# A nanobody against an Rv3235 family protein

The target was an Rv3235 family protein from Nonomuraea, or possibly one domain of it. All structures and binding effects described here were computed, and experiments would be needed to confirm them.

Target sequence: MSSLPQHAAVSDPLVWGPPGASPDERKLRQLGQALAEVLSGRRPPESVADRLTDRAYRELVRAGRMIETKRPPFVGSPHVKEPKDGAVEMCLLVHCGERSHVLAVRLERRGVQWLCTDFETA

Starting nanobody: QVQLQESGGGLVQPGGSLRLSCAASGFTIGEYFMSWVRQAPGEGREWVSSIASKDGTLYYADSVKGRFTIARDNVKNTLYLLMDSLKSDDTAVYYCARLGFRPALTSWGQGTQVTVSS

A model of the two together, with the target as the first chain:
């Protein structure tokens, strides 16, 4: 192995803009894709650690491979809800060939970044 | 408090139809991404269908596309799954789910059994 196996890193951090601005939808989709890859066992959880709160990261590691698939997951466009200032919830369809799943993610503003505080699959 | 209660399951012959209902209380279903998920004995959960909160976009698993219809009634605060052309592979417990957070994580109902047998 020429180096440790590496997946593409999540792109730029979800950097907060002016007060009231929501995270970029493209970056939300990229986070959802990375989380789906971790939950399917195709991306190491460490590669997204700086995008989650400590508690959510521990839950991600504890969850392990919740999505069983022989094909790489592919997520659709996020459906985004802003329940209040400083909070974003999104749902993404996760296509895995034979089966699809739904991934729900909550992000909260922490300083200049948005961090995932909760996630769930269905 | 958030509650979801599924009903409308039962025993039906192949080719038959059923309508499942999910009565919601403690929140407004039109504000959330709502889903149906099923689980057959000895198997993992399988996503079936969803309806998006704002634009009402409908999503279906390939296995049910063209046979099942998801709908919601915001006046009755009720989610529906209309199932036509049922097959034995559709036999499962069907759950209604609200995907979202705070005060609670994803909320599930108790499930309703659908059995398709010939």
């Amino acid at each position: 192995m020429s180096s440790l196996p590496q997946h593409a890193a999540v792109s730029d951090p979800l950097v907060w803009g002016p007060p009231g601005a929501s995270p970029d939808e493209r970056k939300l989709r990229q986070l959802g894709q990375a989380l789906a890859e971790v939950l399917s066992g195709r991306r190491p959880p460490e590669s997204v650690a700086d995008r989650l709160t400590d508690r959510a990261y521990r839950e991600l590691v504890r969850a392990g491979r919740m999505i069983e698939t022989k094909r790489p997951p592919f997520v659709g466009s996020p459906h985004v809800k802003e329940p209040k200032d400083g909070a974003v919830e999104m749902c993404l369809l996760v296509h895995c060939g034979e089966r699809s799943h739904v991934l729900a993610v909550r992000l909260e503003r922490r300083g200049v970044q948005w961090l995932c505080t909760d996630f769930e699959t269905a | 408090q958030v509650q979801l209660q599924e009903s409308g399951g039962g025993l039906v012959q192949p080719g038959g139809s059923l309508r499942l209902s999910c009565a919601a209380s403690g929140f407004t279903i039109g504000e959330y991404f709502m889903s149906w998920v099923r689980q057959a004995p000895g198997e993992g959960r399988e996503w079936v269908s969803s309806i998006a909160s704002k634009d009402g976009t409908l999503y279906y698993a390939d296995s049910v596309k063209g046979r099942f219809t998801i709908a919601r009634d915001n006046v009755k605060n009720t989610l529906y799954l209309l199932m036509d052309s049922l097959k034995s592979d559709d036999t499962a417990v069907y759950y209604c789910a609200r995907l979202g957070f705070r005060p609670a994580l994803t909320s599930w109902g108790q499930g309703t059994q659908v059995t398709v047998s010939s």

Residues are numbered sequentially along each chain, without an antibody numbering scheme.

The starting design lay across the target's β-strands, using its three binding loops (CDRs) and its framework. Phe33 of CDR1 rested on target His79, Cys91 and Val102. In CDR2, Ala52 and Tyr59 also met that histidine, the tyrosine making a hydrogen bond. From CDR3, Leu99 touched target Cys91 and Val102, Phe101 lay against target Glu89, Ala104, Val105 and Arg106, and Arg102 sat among charged side chains. In the framework, Trp47 covered target Leu93, Ser100 and Val102, Trp108 met target Ala122, and Glu43 formed a salt bridge with Arg99 in a target loop.

Each step mutated the baseline, meaning the best nanobody so far, and was compared with it.

Step 1. With valine in place of Phe33 in CDR1, predicted binding was far weaker. The phenyl ring had spanned target His79, Cys91 and Val102, whereas the variant could not be placed reliably on the target. A short, branched side chain probably could not cover the same patch. Phe33 was kept.

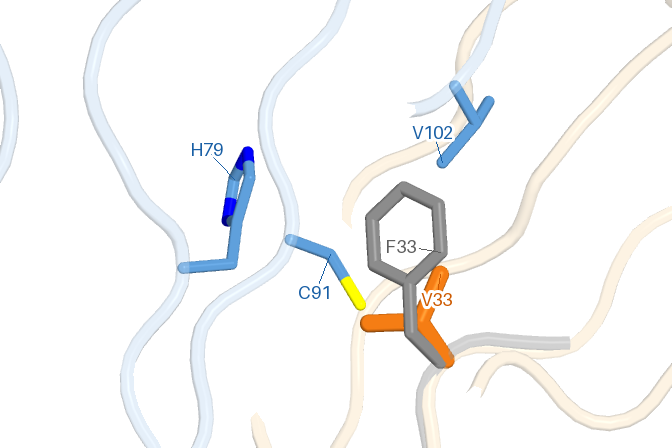
Valine (orange) in place of Phe33 (gray), with target His79, Cys91 and Val102 (blue), the variant overlaid on the earlier pose. In every panel, a dashed line is a polar contact in that particular model; the description keeps to bonds found in a majority of the models.

Step 2. Glutamine in place of Arg102 in CDR3 was predicted to bind better. The arginine had formed salt bridges with target Glu108 and Asp118, but also lay near target Arg55 and Arg106. Glutamine made no lasting contact, and binder Thr106 lost its packing against target Glu120. Relief from like-charge repulsion may have outweighed these losses. This variant became the baseline.

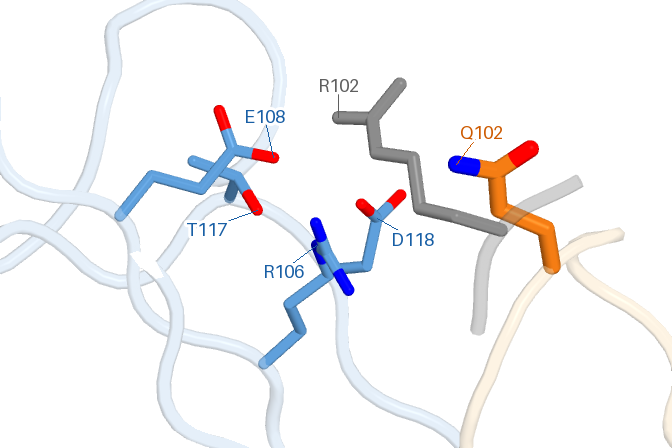
Glutamine in place of Arg102, with target Arg106, Glu108 and Asp118.

Step 3. Valine in place of Gly100 and tryptophan in place of Phe101, both in CDR3, ranked lower. Glycine had grazed target Glu89 and Ala104, while valine found no steady partner. Phe101 packed only against target Glu89 in this baseline, and tryptophan added target Arg106. The extra bulk or the loss of glycine's flexibility may have strained the loop. Neither mutation was kept.

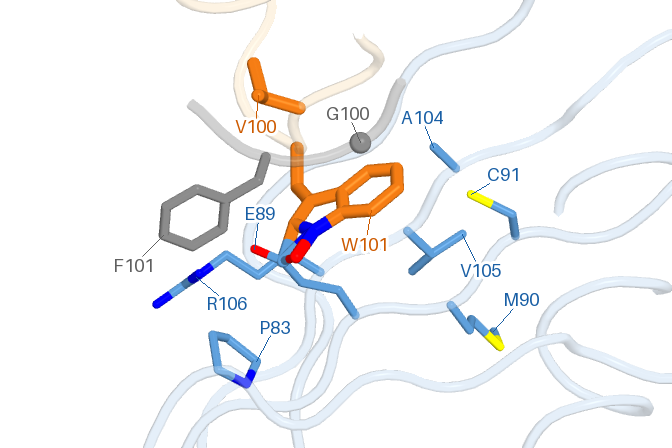
Valine in place of Gly100 and tryptophan in place of Phe101, with target Glu89, Ala104 and Arg106.

Step 4. Serine in place of Leu99, together with leucine in place of Phe101, was expected to reduce affinity. Position 99 exchanged target Val102 and Ala122 for Cys91. Leu101 touched target Lys81, Pro83 and Glu89, with a backbone hydrogen bond to the last, and binder Trp47 gained a backbone bond to target Ser100. These additions perhaps failed to repay the loss of nonpolar surface, and the baseline stood.

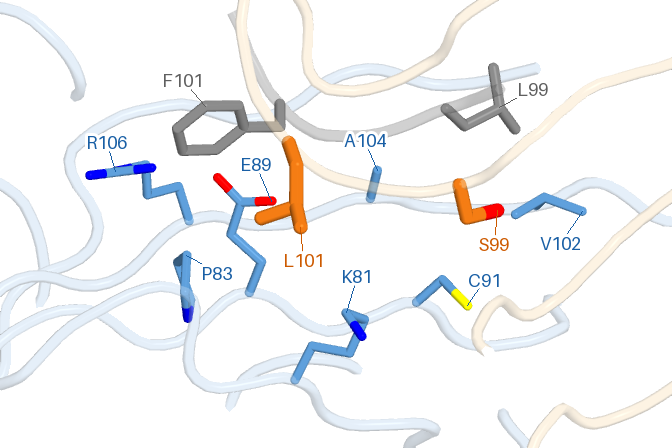
Serine in place of Leu99 and leucine in place of Phe101, with target Lys81, Glu89, Cys91 and Val102.

Step 5. Valine in place of Ile29 in CDR1 left predicted binding about the same. Neither residue made a steady contact with the target, so shortening the side chain by one carbon plausibly mattered little to the interface. Ile29 stayed.

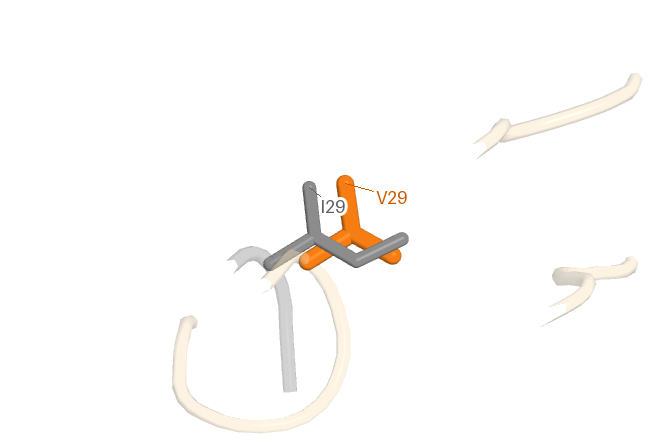
Valine in place of Ile29, with no target residue near enough to be drawn.

Step 6. With serine in place of Gly100 and isoleucine in place of Pro103, the nanobody was less likely to bind, by the model. Serine only brushed target Glu89, and position 103 had no steady partner before or after. Binder Phe101 actually gained target Ala104, Val105 and Asp118, so the contacts did not explain the decline. Glycine and proline, both retained, may have helped to shape CDR3.

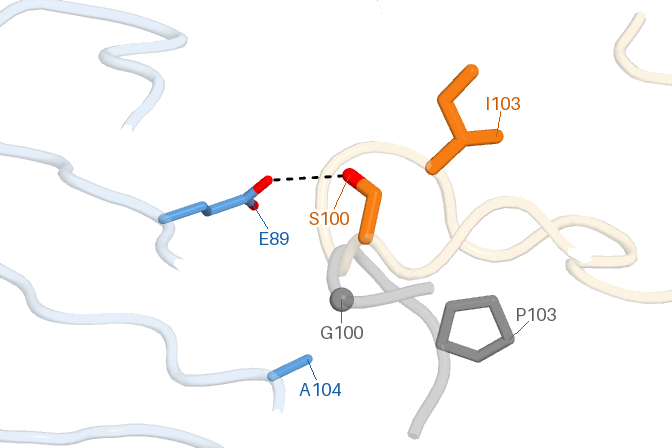
Serine in place of Gly100 and isoleucine in place of Pro103, with target Glu89 and Ala104.

Step 7. Leucine in place of Phe33, combined with tyrosine in place of the binder's Ala104 in CDR3, ranked far lower. No dependable binding arrangement emerged, and both mutations were dropped. Removing the ring from target His79, Cys91 and Val102 echoed step 1, although a bulky tyrosine, where alanine had made no steady contact, could also have contributed.

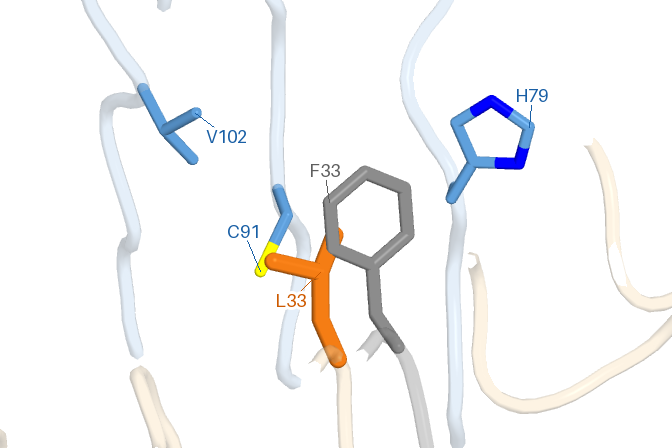
Leucine in place of Phe33, with target His79, Cys91 and Val102.

Step 8. Predicted binding was essentially unchanged by arginine in place of Tyr32 in CDR1 and phenylalanine in place of Leu99. Tyrosine had leaned on target Lys81; arginine formed a salt bridge with target Glu89 but brought its positive charge near that lysine. Phe99 kept target Val102 and Ala122 and added Ala104, while binder Phe101 spread as in step 6. Gains and costs may have cancelled, and the pair was not adopted.

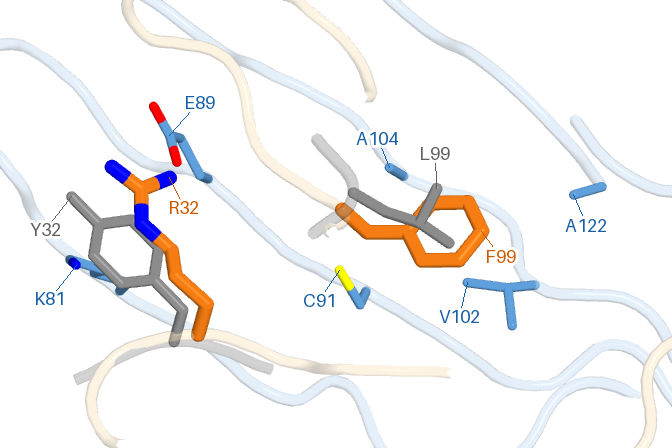
Arginine in place of Tyr32 and phenylalanine in place of Leu99, with target Lys81, Glu89, Val102 and Ala122.

Step 9. Alanine in place of Ser53 in CDR2 and valine in place of Leu99 were expected to enhance affinity. Position 53 had no steady contact in either form. Val99 kept target Val102 and exchanged Ala122 for Cys91, suggesting that a compact side chain suited this nonpolar patch, though its effect was not isolated. Binder Phe101 again gained target Ala104, Val105 and Asp118, as it had in steps that brought no benefit. Both mutations entered the baseline.

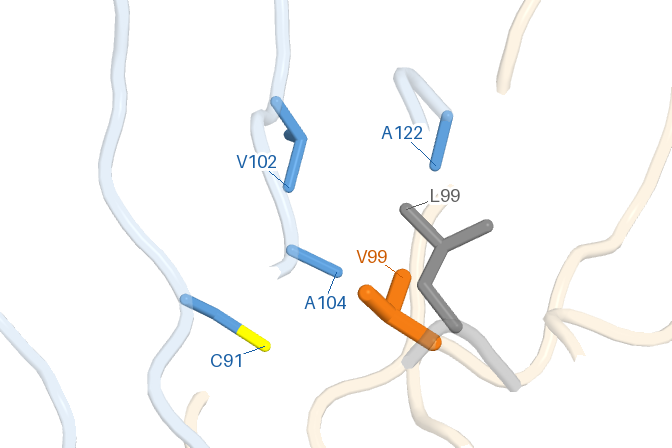
Valine in place of Leu99, with target Cys91, Val102, Ala104 and Ala122.

Step 10. With isoleucine in place of Ser35 in CDR1 and serine in place of Thr106 in CDR3, predicted binding was stronger. Ser35 had grazed target Val102, and isoleucine lightly reached target Ala122 too. Position 106 gave up a backbone hydrogen bond to target Glu120 for a glancing contact. The benefit may have been indirect: binder Leu105 settled against target Glu120 and Ala122, and binder Tyr32 against target Lys81, although binder Phe33 lost target Val102. Both mutations were carried forward.

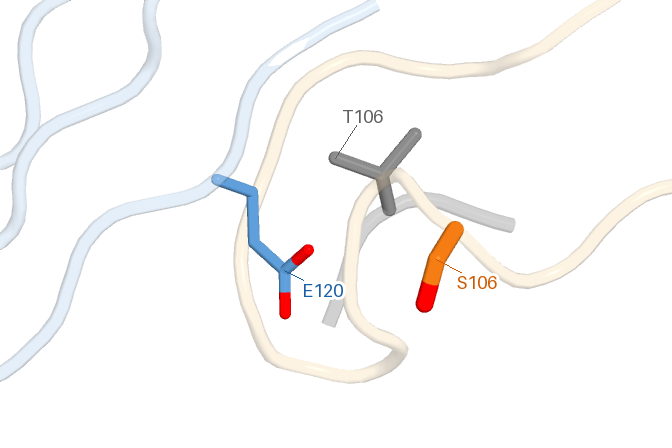
Serine in place of Thr106, with target Glu120, the earlier binder overlaid on the new pose.

Step 11. Phenylalanine in place of Tyr32, with lysine in place of Val99, was predicted to bind far worse. The old residues had met target Lys81 and the Cys91–Val102 patch, respectively, but the variant had no reliable placement. Burying a charge on that nonpolar patch seemed a likelier cause than losing a hydroxyl, though the two were not separated. The baseline was retained.

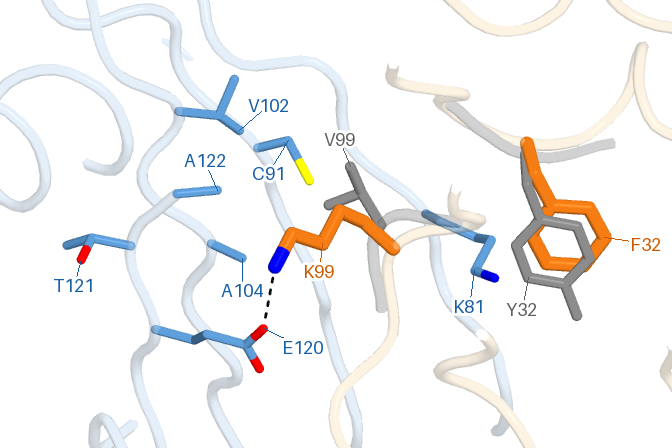
Phenylalanine in place of Tyr32 and lysine in place of Val99, with target Lys81, Cys91 and Val102.

Step 12. Aspartate in place of Glu31 in CDR1 and tyrosine in place of Phe101 ranked far lower. Position 31 went from brushing target Lys81 to making a backbone hydrogen bond with it. However, Phe101 had by now contacted target Glu89, Ala104, Val105, Arg106, Asp118, Phe119 and Glu120, whereas tyrosine merely grazed the first. New contacts from binder Trp47 to target Ser100 and His101 apparently could not compensate, and the pair was discarded.

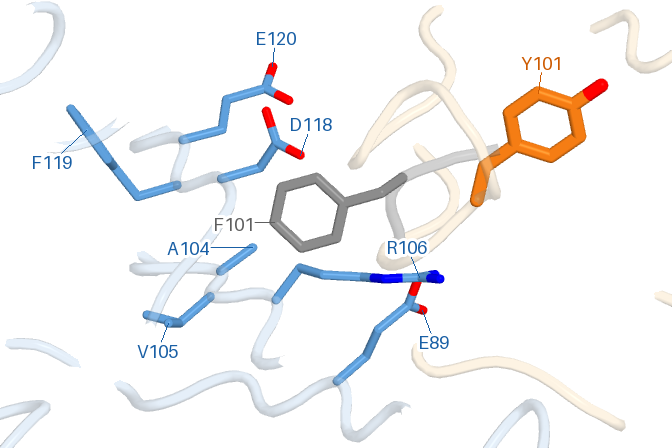
Tyrosine in place of Phe101, with target Glu89, Ala104, Arg106 and Asp118.

Step 13. Leucine in place of Val99 and threonine in place of Ser106 restored two starting residues and were expected to reduce affinity greatly. Leucine kept target Cys91 but lost Val102, threonine packed against target Glu120, and binder Leu105 lost target Ala122. With Ile35 now present in the binder, the larger residues may no longer have fitted as before. Val99 and Ser106 remained.

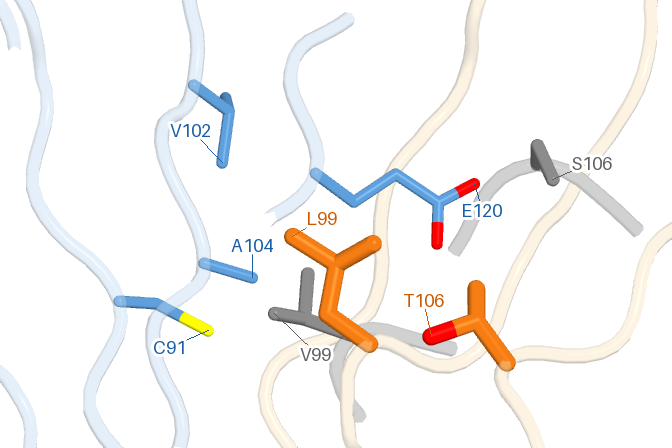
Leucine in place of Val99 and threonine in place of Ser106, with target Cys91, Val102 and Glu120.

Step 14. With tyrosine in place of Phe101 and arginine in place of Gln102, predicted binding was much weaker. The phenylalanine's broad contacts shrank to packing against target Arg106 and a backbone hydrogen bond to target Glu89. Where glutamine had lacked a partner, arginine formed a salt bridge with target Asp118 but approached the like charge of target Arg55. Either mutation could have contributed, and neither was kept.

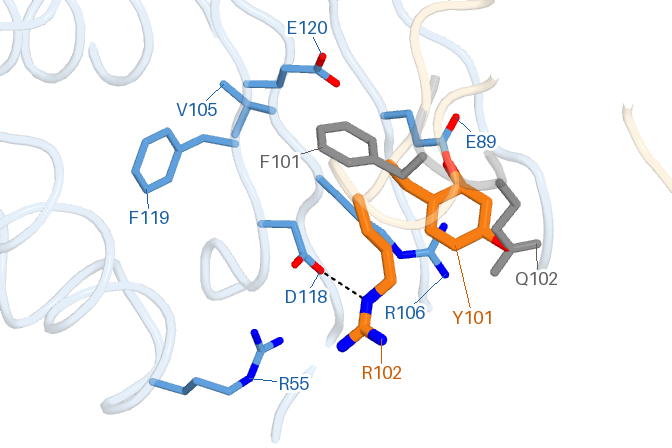
Tyrosine in place of Phe101 and arginine in place of Gln102, with target Arg55, Glu89, Arg106 and Asp118.

Step 15. Tyrosine in place of Phe101, on its own, was predicted to bind far worse. All the ring's packing disappeared, leaving a backbone hydrogen bond to target Glu89. The site probably had no room or suitable partner for the added hydroxyl. This mutation alone could therefore have accounted for steps 12 and 14. Phe101 stayed.

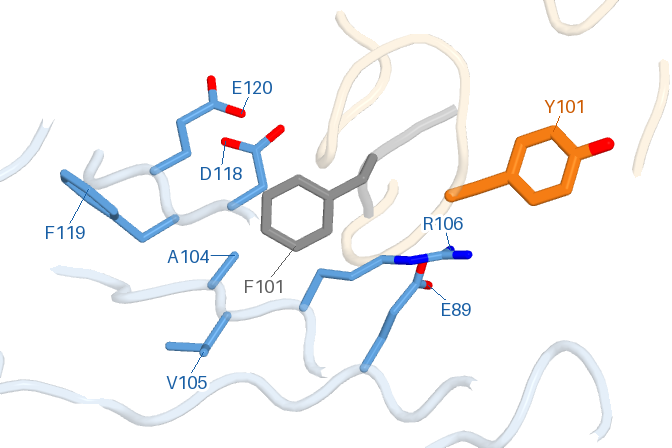
Tyrosine in place of Phe101, with target Glu89, Val105, Arg106 and Phe119.

Step 16. Glycine in place of Phe33 and aspartate in place of Ile35 made binding much less likely, by the model. The ring had covered target His79 and Cys91, and isoleucine had skimmed target Val102 and Ala122. The variant found no convincing position and was set aside. Removing a side chain and introducing a charge near nonpolar residues were both plausible causes.

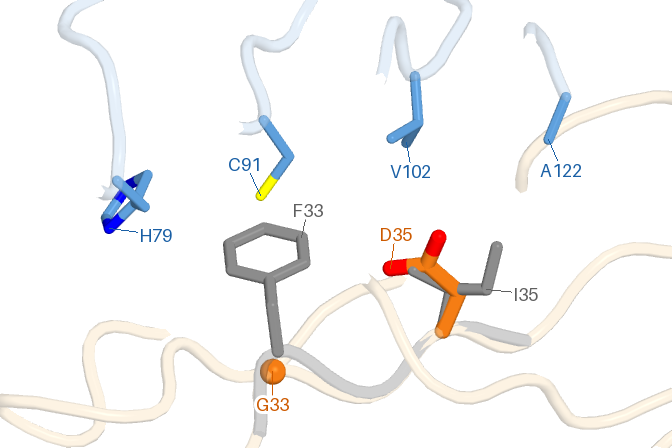
Glycine in place of Phe33 and aspartate in place of Ile35, overlaid on the earlier pose, with target His79, Cys91, Val102 and Ala122.

Step 17. A variant with phenylalanine in place of Tyr32 and leucine in place of Phe101 ranked much lower. Position 32 still rested on target Lys81, but leucine reached only target Glu89 and Arg106. Binder Leu105 also lost target Ala122. The contacts pointed mainly to position 101, where nonpolar character without a flat ring seemed insufficient. The baseline did not change.

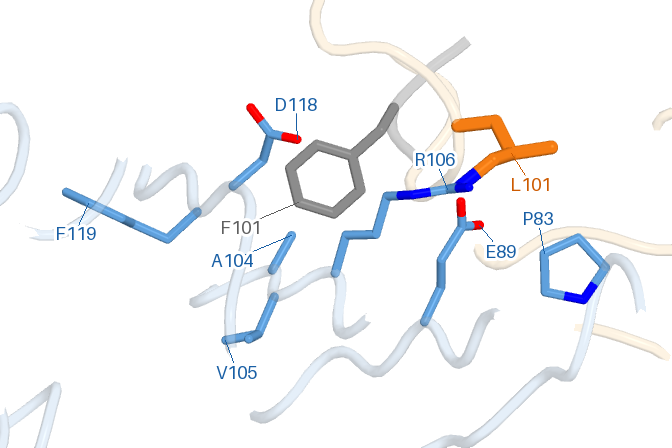
Leucine in place of Phe101, with target Glu89, Ala104, Arg106 and Asp118.

Step 18. Tyrosine in place of Phe33 and glutamine in place of Tyr59 in CDR2 were expected to reduce affinity. Tyr33 preserved the packing against target His79 and Cys91. Gln59 lost both the hydrogen bond and the packing with target His79 and scarcely reached target Leu93, while binder Tyr32 left target Lys81. These losses may have outweighed new framework hydrogen bonds to target Arg99 and Ser100. Neither mutation was adopted.

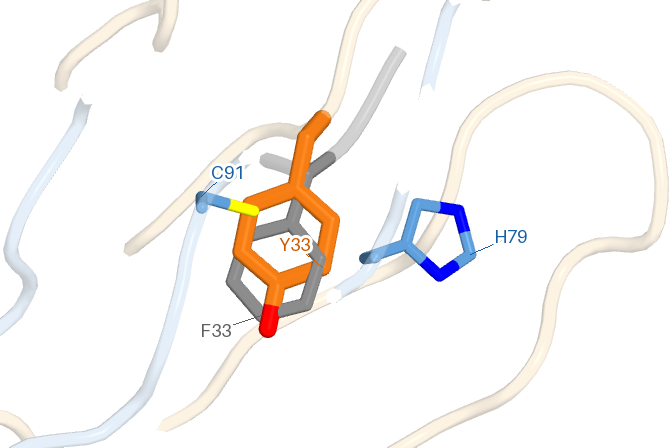
Tyrosine in place of Phe33, with target His79 and Cys91.

Step 19. With valine in place of Ala52 in CDR2 and glutamine in place of Leu105 in CDR3, predicted binding was far weaker. Alanine had just reached target His79, and leucine had lain against target Glu120 and Ala122. The variant could not be positioned with confidence, perhaps through crowding near the histidine or the loss of nonpolar packing. The baseline held.

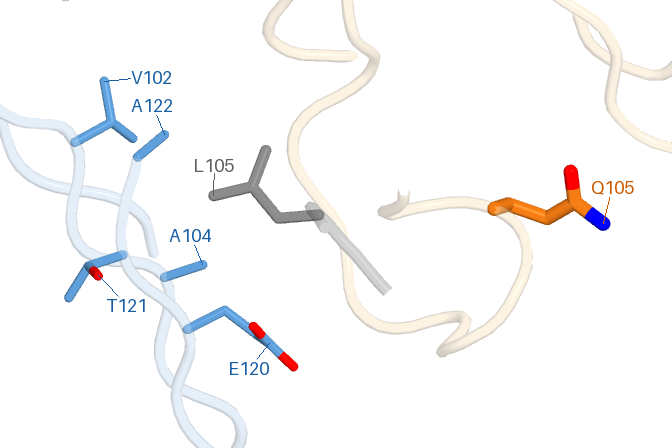
Glutamine in place of Leu105, overlaid on the earlier pose, with target Glu120 and Ala122.

The best design was the one from step 10, which ranked far higher than the start. Its new residues were Ile35, Ala53, Val99, Gln102 and Ser106, and its interface was predicted with confidence.

Final nanobody: QVQLQESGGGLVQPGGSLRLSCAASGFTIGEYFMIWVRQAPGEGREWVSSIAAKDGTLYYADSVKGRFTIARDNVKNTLYLLMDSLKSDDTAVYYCARVGFQPALSSWGQGTQVTVSS

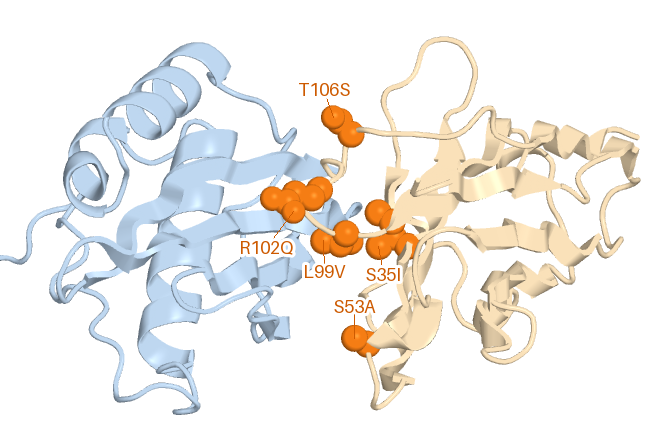
The final complex, with the target pale blue, the binder pale orange and the side chains that differ from the start as orange spheres.

The predictions favored a binder that covered the target's strands with closely fitting aromatic and aliphatic side chains. Position 101 called for phenylalanine, reaching target Glu89, Ala104 to Arg106 and Asp118 to Glu120. Position 33 favored an aromatic ring over target His79 and Cys91, with binder Tyr59 engaging the same histidine. Compact Val99 suited target Cys91 and Val102, in company with binder Ile35 and Ser106, and Leu105 covered target Glu120 and Ala122. Framework Glu43, Trp47 and Trp108 also contributed contacts, but were never varied.

At binder position 102, neutral glutamine was preferred to arginine, despite the salt bridges given up. The clearest things to avoid were valine at 33 and tyrosine at 101, each tested alone. Paired mutations also argued, less directly, against charges at 35 or 99, other replacements for Phe101, and the loss of Tyr59, Gly100 or Leu105.